Supplementary note: sequential edits to a 90-residue minibinder against a peptidoglycan binding-like domain from Flavonifractor

Target, peptidoglycan binding-like domain-containing protein (possibly one domain of a longer chain): MYDWTPIPPGGRSAALQPAQAMFLELSQVLNGPQPGPVDGRHSGTSIQNVLWLQRMLGQAQTGVLDGPLFFRLAHLHRLCRRCGGT

Starting binder, the first template: SELLRRAAEAVRAGDREEAKRLAIEIAKEEFKRLGIPPPEDPELLNMLAGFLVDALDNGKLSEEDAKELLNEFIAVAPNLQEEMRKKRAQ

A model of the two together, with the target as the first chain:
């Protein structure tokens, strides 16, 4: 969960796909996140969504998705899961 | 704190209603302690309480880590509320 390689802007990782799926769902209930592809490529909307999350949490806006940030994303997603009715 | 320990005990006993009740009180006290106005939307408070219960039930987080994570989201609760408000206005 917390122990995976940071994904910098322009990176590629299958581990990014769960995060991209979470941002897609968040985009339905929050204004900042935007819908984008779930493809493991950290470009375009993927980078913008990570920057949004970092800004919202008051963190340095590096665009890097690391383990600690992924953990926060997962918990934010759980807080907002009401959009799916479950 | 004593409330946090009692909430963790309730989670371990499977008493999710008591755990949630205590988590709501914990969240209220943390808003007060941090000087952050409580959310206008009572549903956000309920979501934060449910989040703390889930974090305590995680098994990978200490009680201290669960509370610290709750406090991070309490600190950004006004921003999260505004994000929800903006989306609903679209």

No binding was measured in this work; the structures and the ranking of every variant were computed. Whether any of these designs binds in the laboratory is unknown. Each trial applied one or more edits to the template, meaning the best-ranked design up to that point, and a variant became the new template only if it ranked higher.

The modelled site on the target combined a greasy surface with several positive charges. One part ran from the end of a helix (S27, Q28, V29) into a loop (L30, N31, G32), with W52 and M56 nearby on another helix. The other part was a helix carrying R72, H75, L76, R78, L79 and R82. The starting binder met this site mainly with its third and fourth helices. On helix 3, M47 and F51 lay against L79, and D54 formed a salt bridge with R78. On helix 4, L69, F73, V76 and L80 supplied nonpolar contacts, E72 paired with R72, and E83 and K87 reached the 27-32 segment. L61, in the loop between the two helices, touched F71 of the target.

Trial 1. Relative to the template, N79F+K87I was predicted to make the binder a far poorer binder of the target, and the template stayed as it was. Both positions are on binder helix 4. N79 had only grazed target M56, whereas K87 had hydrogen-bonded through its side chain to the backbone of S27 and lain against Q28, V29, L30 and N31. The model gave no trustworthy placement for the variant, so its new contacts cannot be read. Isoleucine has neither the charge nor the hydrogen-bonding ability of lysine, which may have contributed, but the two edits were not separated.

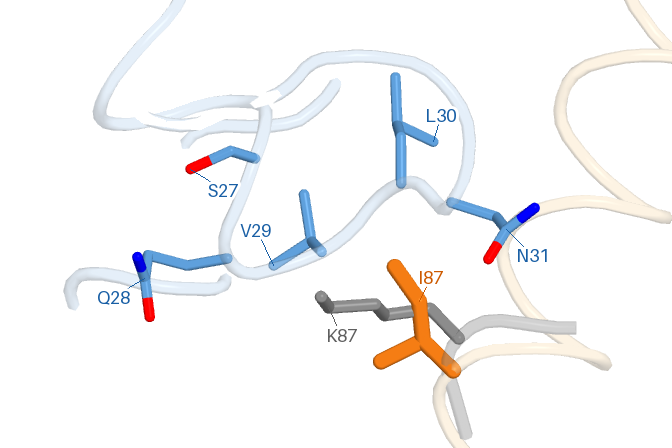
Close-up of K87I laid onto the earlier design's pose, with the old side chain in gray, the new one in orange and target residues S27, Q28, V29, L30 and N31 in blue. Here and below, any dashes link polar atoms that lie close in one sampled model; the text goes by what most predictions agree on, which may be fewer bonds.

Trial 2. The F73M variant was predicted to bind the target less tightly than the template, which was therefore kept. F73, on binder helix 4, had rested against target L76. With methionine there, the predicted complex lost its confident arrangement. Since this edit was made alone, the decline belongs to it, at least in this version of the binder. Methionine is nonpolar too, so polarity does not account for the result; the loss of the aromatic ring is a possible reason.

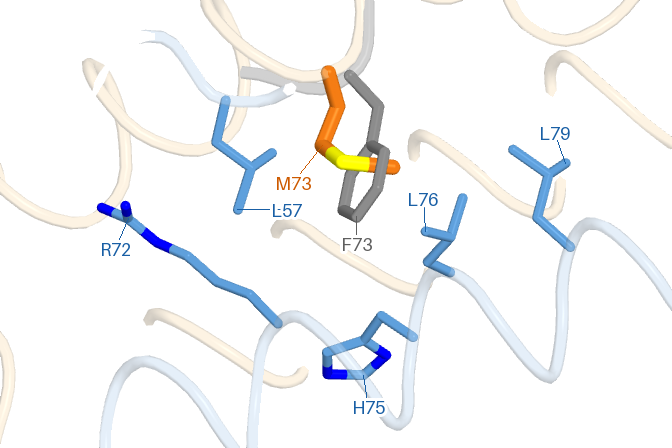
Close-up of F73M with target residues L57, R72, H75, L76 and L79.

Trial 3. Predicted affinity after L61I+E83M stood below that of the template, and neither edit was carried forward. L61, in the loop before helix 4, had touched target F71. E83, on helix 4, had done more: its side chain hydrogen-bonded to the backbone of N31 and G32, its own backbone bonded to that of N31, and it lay against L30, N31 and W52. No reliable pose emerged for the variant. Methionine cannot replace the hydrogen bonds of a carboxylate, which plausibly hurt, though the share due to L61I is unknown.

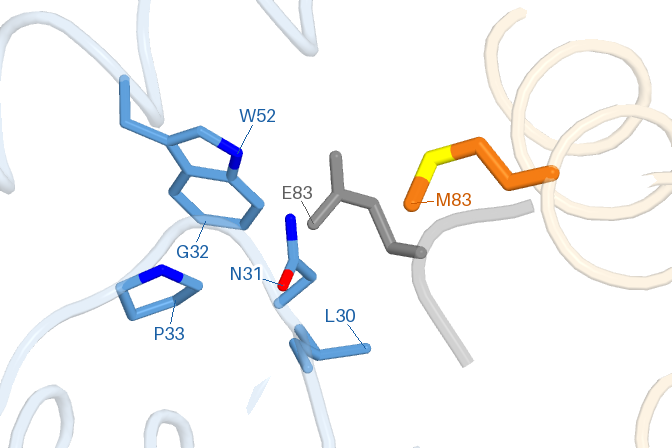
Close-up of E83M laid onto the earlier design's pose, with target residues L30, N31, G32, P33 and W52.

Trial 4. Relative to the template, M47F+L61P+L80Q was predicted to make the binder a poorer binder of the target, so the template did not change. M47, on helix 3, had packed against target L79 and R82; L61 had met F71; and L80, on helix 4, had sat against L30 and L76. The variant's position on the target was left uncertain. Glutamine puts a polar group where leucine had faced two nonpolar side chains, a likely cost, but three edits arrived together and none can be singled out.

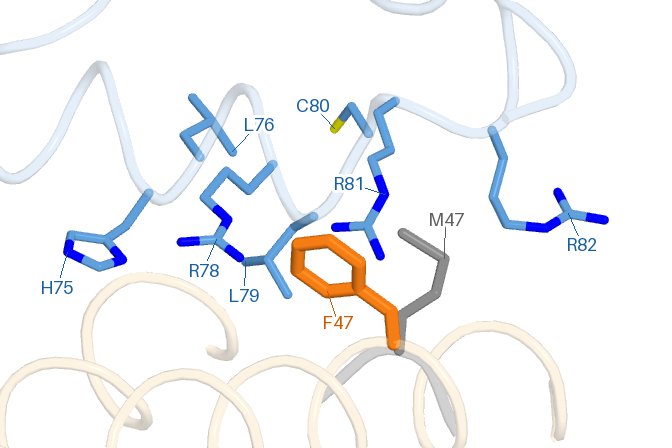
Close-up of M47F laid onto the earlier design's pose, with target residues H75, L76, R78, L79, C80, R81 and R82.

Trial 5. The E43Q+M84L variant was predicted to bind the target less tightly than the template, and it was set aside. Both original side chains had been peripheral: E43, on helix 3, made slight contact with target R82, and M84, on helix 4, did the same with V29, L30 and C80. The model did not settle on a dependable pose. Glutamine removes a negative charge near an arginine, which may have mattered, but such light contacts do not really explain the drop.

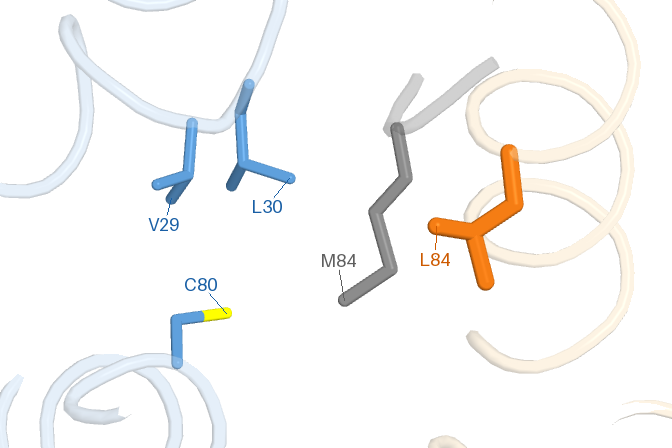
Close-up of M84L laid onto the earlier design's pose, with target residues V29, L30 and C80.

Trial 6. Predicted affinity after E72T+F73I stood below that of the template, which remained in place. These neighbors lie on binder helix 4. E72 had formed a salt bridge with target R72, and F73 had packed against L76. The modelled complex again lacked a confident placement. Threonine carries no charge to pair with R72, so losing that attraction is a reasonable explanation for part of the result; how much F73I added cannot be told.

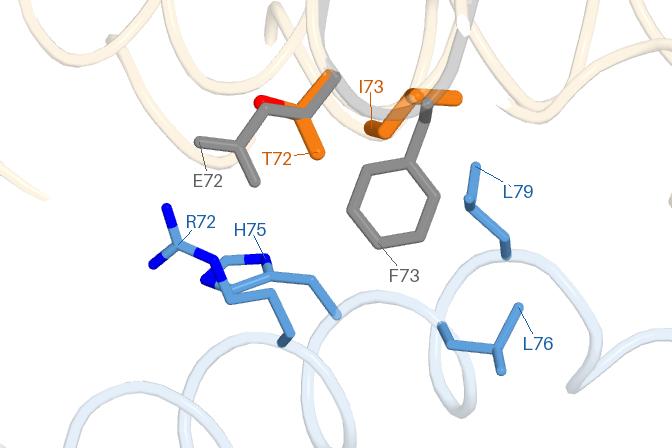
Close-up of F73I and E72T laid onto the earlier design's pose, with target residues R72, H75, L76 and L79.

Trial 7. Relative to the template, L69I+E83D was predicted to make the binder a better binder of the target, and the variant became the new template. I69, on helix 4, kept the contacts with target F71 and H75 that leucine had made, but not the one with R72. D83 preserved the hydrogen bonds to N31 and G32 and the packing on L30 and N31, while contact with W52 disappeared. Elsewhere, E72 now also lay against R72, and D54 lost its salt bridge with R78. Aspartate keeps glutamate's negative charge, which probably let the bonds at 83 survive. The contacts do not show why the whole improved, or which edit was responsible.

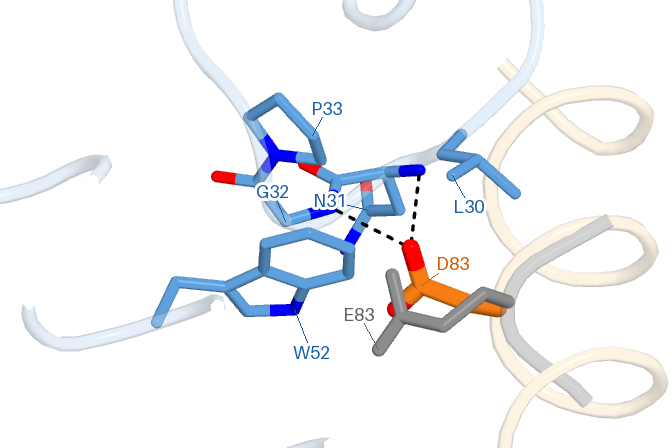
Close-up of E83D with target residues L30, N31, G32, P33 and W52.

Trial 8. The V76I variant was predicted to bind the target more tightly than the template, and it was carried forward. V76, on the face of helix 4 near target M56, had made only marginal contact with that residue in the template. Isoleucine packed against it properly. As the only edit, V76I can be credited with the gain, and the likely reason is simple: one more carbon filled space beside a nonpolar partner.

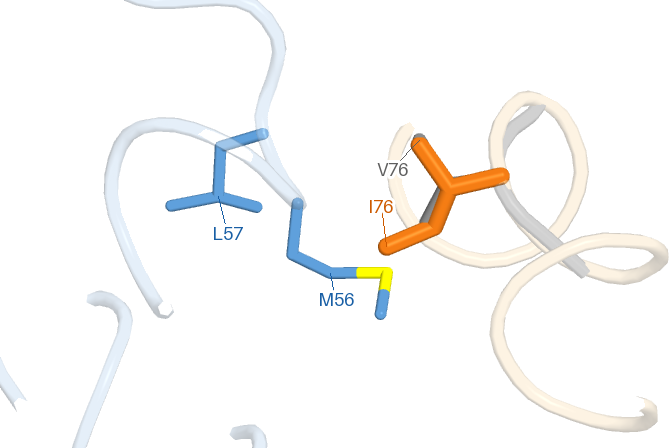
Close-up of V76I with target residues M56 and L57.

Trial 9. Predicted affinity after M47K+D54R+L80Y stood far below that of the template, and all three edits were dropped. In the template, M47 had packed on target L79, C80 and C83; D54, also on helix 3, had formed a salt bridge with R82; and L80, on helix 4, had lain against L76. The variant had no pose that could be trusted. Two new positive charges close to an arginine would be expected to repel it, which probably contributed, although L80Y was not tested apart from them.

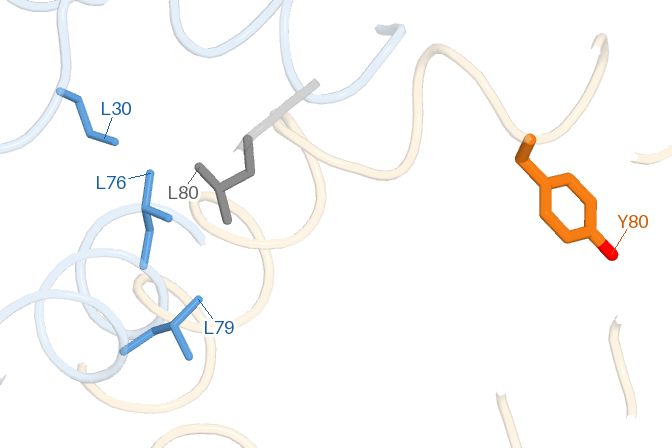
Close-up of L80Y laid onto the earlier design's pose, with target residues L30, L76 and L79.

Trial 10. Relative to the template, R16M+L61K was predicted to make the binder a poorer binder of the target, leaving the template unchanged. R16, on helix 2, had stood near target R82, a pairing of like charges, and L61 had only brushed H75. Neither replacement made a lasting contact with the target. The surroundings shifted as well: D54 exchanged its salt bridge with R82 for one with R78, M47 packed on R82 and M84 on L30, but I69 no longer packed on H75. Removing R16 should have eased repulsion, so the contacts leave the decline largely unexplained.

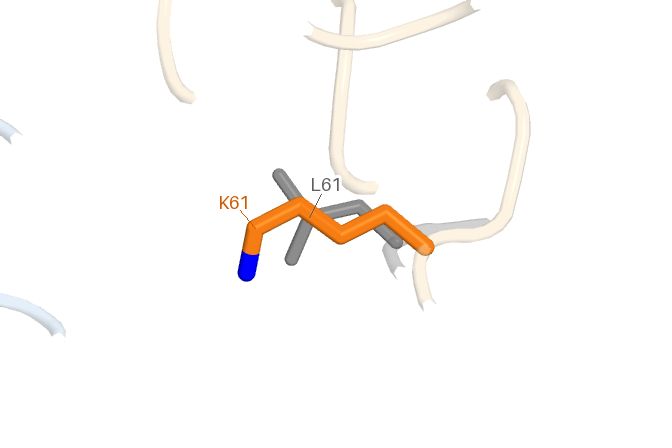
Close-up of L61K with the old binder laid onto the new pose; no target residue is close enough to be drawn.

Trial 11. The K86Q+R88N variant was predicted to bind the target far less tightly than the template, which was retained. Both residues are near the end of binder helix 4. K86 had packed against target N31, while R88 had scarcely met C83. The variant could not be placed with confidence. Each edit exchanged a positive charge for a neutral polar group, but the template's modest contacts at these positions do not account for so large a drop.

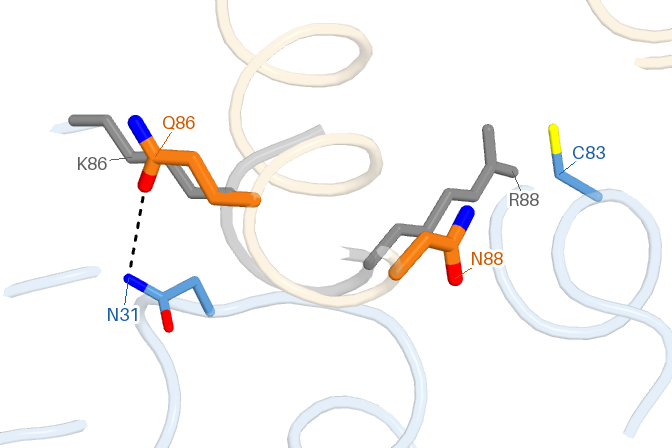
Close-up of K86Q and R88N with target residues N31 and C83.

Trial 12. Predicted affinity after I69F+E72M+K87R stood far below that of the template, and the edits were not kept. All three positions are on helix 4. I69 had packed on target H75, E72 had paired with R72, and K87 had held the backbone of S27 while lying along Q28 to N31. No convincing pose was found. Methionine cannot form the salt bridge with R72, one probable loss. Arginine keeps lysine's positive charge but is bulkier, and whether it harmed position 87 cannot be determined in this company.

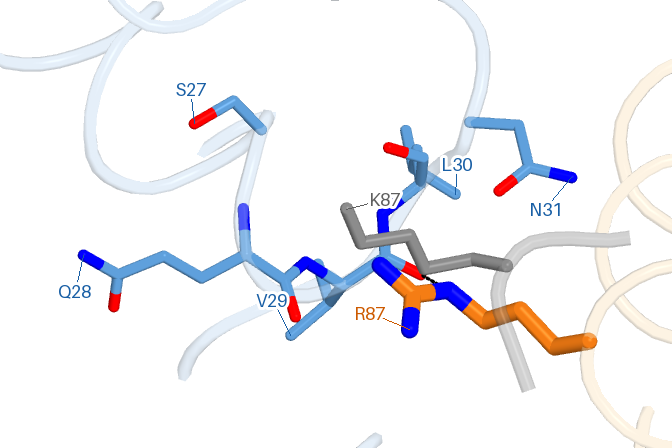
Close-up of K87R with target residues S27, Q28, V29, L30 and N31.

Trial 13. Relative to the template, K87Q was predicted to make the binder a far poorer binder of the target, so lysine stayed. It had bonded through its side chain to the backbone of S27 and packed on Q28, V29, L30 and N31. With glutamine, the model no longer offered a confident complex. This edit was made alone, so the large drop can be assigned to it. Glutamine can still hydrogen-bond but is shorter and uncharged, which suggests that lysine's reach, its charge or both were needed here.

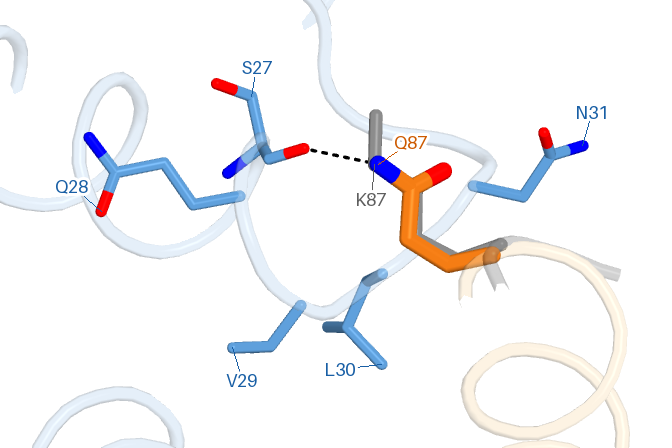
Close-up of K87Q with target residues S27, Q28, V29, L30 and N31.

Trial 14. The N58D+D83E variant was predicted to bind the target far more tightly than the template, and it took over as the template. N58, at the end of helix 3, had hardly touched target R78; D58 formed a salt bridge with it. At 83, the return to glutamate kept the hydrogen bonds to N31 and G32 and added packing on W52 and M56, while contact with the N31 side chain lapsed. I76 lost its packing on M56, and L80 its packing on L76. An acid facing an arginine is a sound reason for improvement, but the longer side chain at 83 may have helped equally.

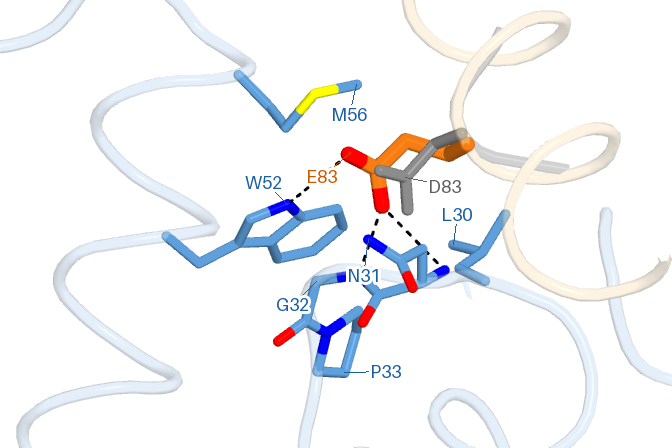
Close-up of D83E with target residues L30, N31, G32, P33, W52 and M56.

Trial 15. Predicted affinity after I24L+A55L+F73M stood above that of the template, and the variant was carried forward. Position 24, on helix 2, made no lasting target contact before or after, and position 55, on helix 3, only skimmed R78 in both. M73 packed on target H75, L76 and L79, just as F73 had. Around them, E43 gained a side-chain hydrogen bond to the backbone of G84 and M47 packed on R82, while L61 let go of F71 and H75. F73M had ranked lower when made alone in the starting design, so its effect appears to depend on its surroundings. No single edit can claim this gain.

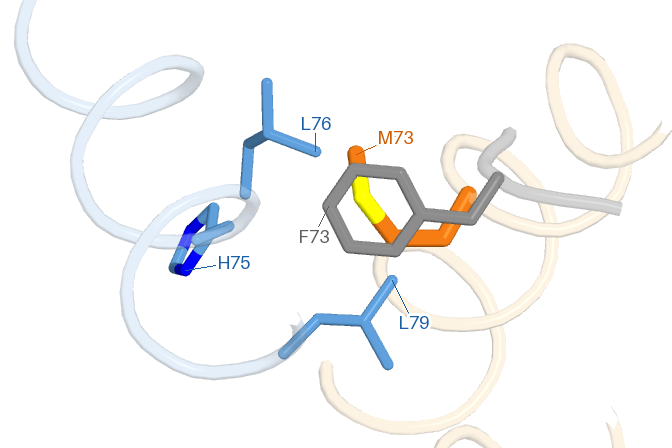
Close-up of F73M with target residues H75, L76 and L79.

Trial 16. Relative to the template, D58I+E83Y was predicted to make the binder a far poorer binder of the target, and the template was kept. D58 had held its salt bridge with target R78. E83 had bonded to the backbone of N31 and G32 and packed on L30, W52 and M56. The variant had no dependable placement. Both edits removed a negative charge that had been making polar contacts, a plausible cause of the large drop, though they cannot be weighed separately.

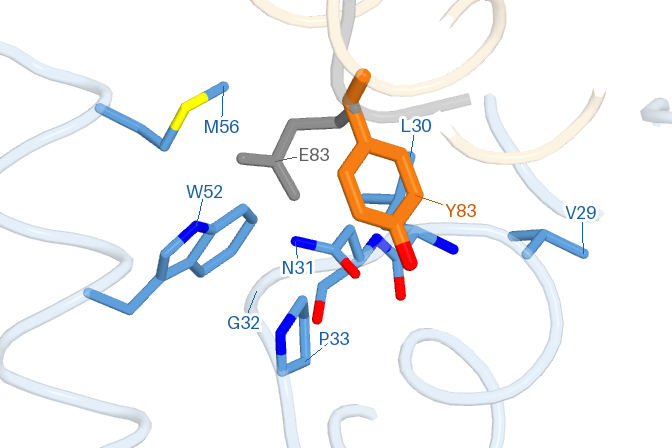
Close-up of E83Y laid onto the earlier design's pose, with target residues V29, L30, N31, G32, P33, W52 and M56.

Trial 17. The L48A+D54E variant was predicted to bind the target far less tightly than the template, and it was rejected. Both positions are on helix 3. L48 had packed on target L79, a contact that alanine did not make. E54, by contrast, formed salt bridges with both R78 and R82, where D54 had reached only R82. Two bonds were lost nearby, from the E43 side chain to the backbone of G84 and from the G50 backbone to R82. The smaller alanine probably left a gap beside L79, but D54E may also have disturbed the fit.

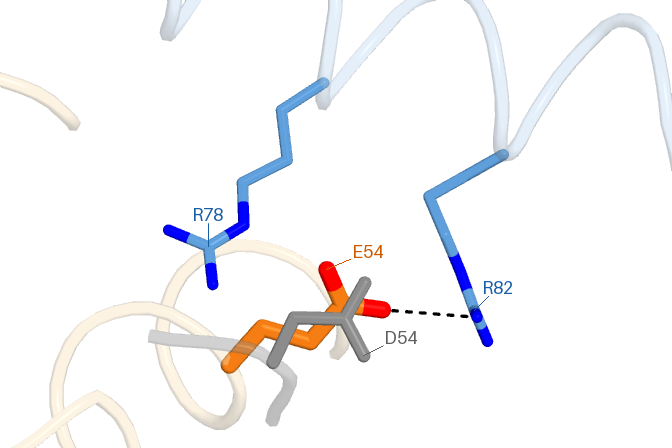
Close-up of D54E with target residues R78 and R82.

Trial 18. Predicted affinity after L80K stood far below that of the template, so leucine was retained. L80, on helix 4, had been surrounded by target L30, M56 and L76. The model gave no confident pose with lysine in its place. The edit was made alone, so the large drop is its own. A charged side chain is poorly suited to three nonpolar neighbors, which is the probable reason.

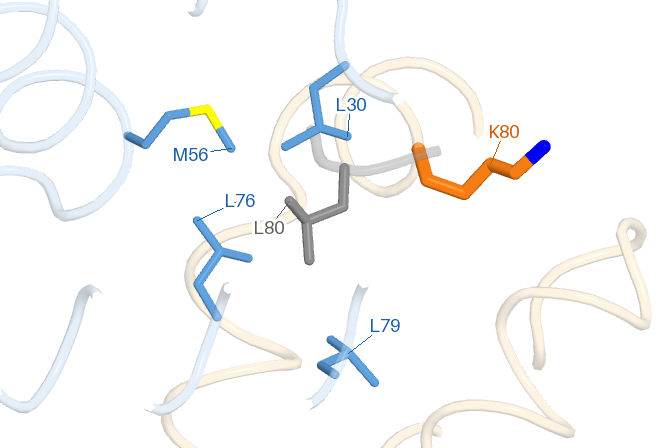
Close-up of L80K laid onto the earlier design's pose, with target residues L30, M56, L76 and L79.

Trial 19. Relative to the template, N46T+L55F+E83T was predicted to make the binder a far poorer binder of the target, and the template stood. N46 and L55, both on helix 3, had made only faint contact with target T86 and R78. E83 had again supplied hydrogen bonds to N31 and G32 and packing on L30, W52 and M56. The variant's pose was not reliable. Threonine is shorter than glutamate and uncharged, so position 83 is the likeliest source of the loss, but this remains an inference from a triple edit.

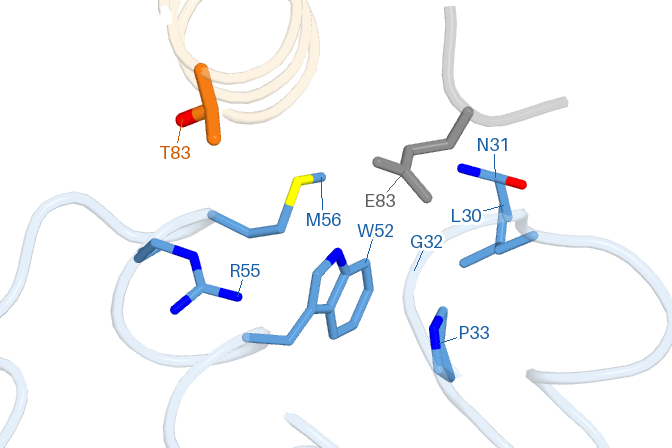
Close-up of E83T laid onto the earlier design's pose, with target residues L30, N31, G32, P33, W52, R55 and M56.

The best-ranked design overall was the one from trial 15, predicted to bind far better than the starting binder. It differed from the start by I24L, A55L, N58D, L69I, F73M and V76I; position 83 had returned to its original glutamate.

Final binder: SELLRRAAEAVRAGDREEAKRLALEIAKEEFKRLGIPPPEDPELLNMLAGFLVDLLDDGKLSEEDAKEILNEMIAIAPNLQEEMRKKRAQ

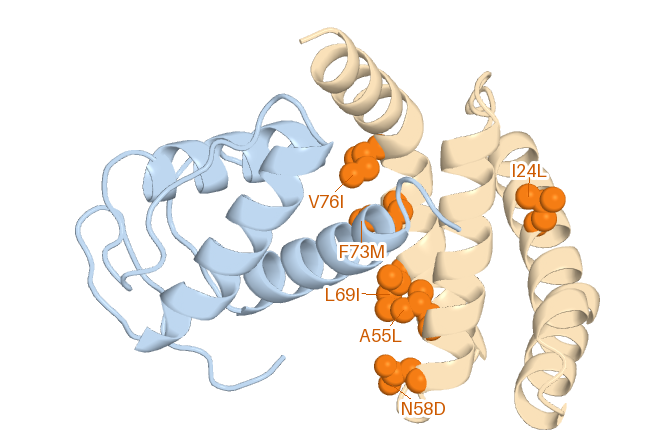
The whole final complex, with the target in pale blue, the binder in pale orange and the side chains that differ from the start as orange spheres.

What this target wants from a binder, as far as the predictions show, is a nonpolar stripe flanked by well-placed charges. The clearest evidence comes from edits made alone. Position 80 favored leucine among L30, M56 and L76: lysine ranked far lower, and glutamine and tyrosine also fell, though in company. Position 76 favored isoleucine over valine beside M56. Position 87 favored lysine at the 27-31 segment: glutamine alone brought a large drop, and isoleucine and arginine fared no better in combinations.

Position 83 favored an acid bonded to the backbone of N31 and G32. Glutamate and aspartate both appeared in improved designs, while methionine, tyrosine and threonine appeared only in declines, always with other edits. Opposite the target's arginines, the predictions favored acids at 58 (R78), 54 (R82) and 72 (R72). Even so, the decline with D54E+L48A shows that keeping a salt bridge did not guarantee a good rank. Leucine at 48 and methionine at 47 are sensible to keep against L79, although neither was tested alone.

Position 73 calls for more caution. Methionine ranked lower than phenylalanine in the starting design, yet it belonged to the best one, so a nonpolar residue there should be judged again whenever its surroundings change. The predictions advise against placing charged or polar groups in the leucine and methionine patch, adding positive charge near R82, or replacing the acids that face arginines. Positions 61, 86 and 88 were changed only within combinations that ranked lower, and their contacts do not settle what each of them needs.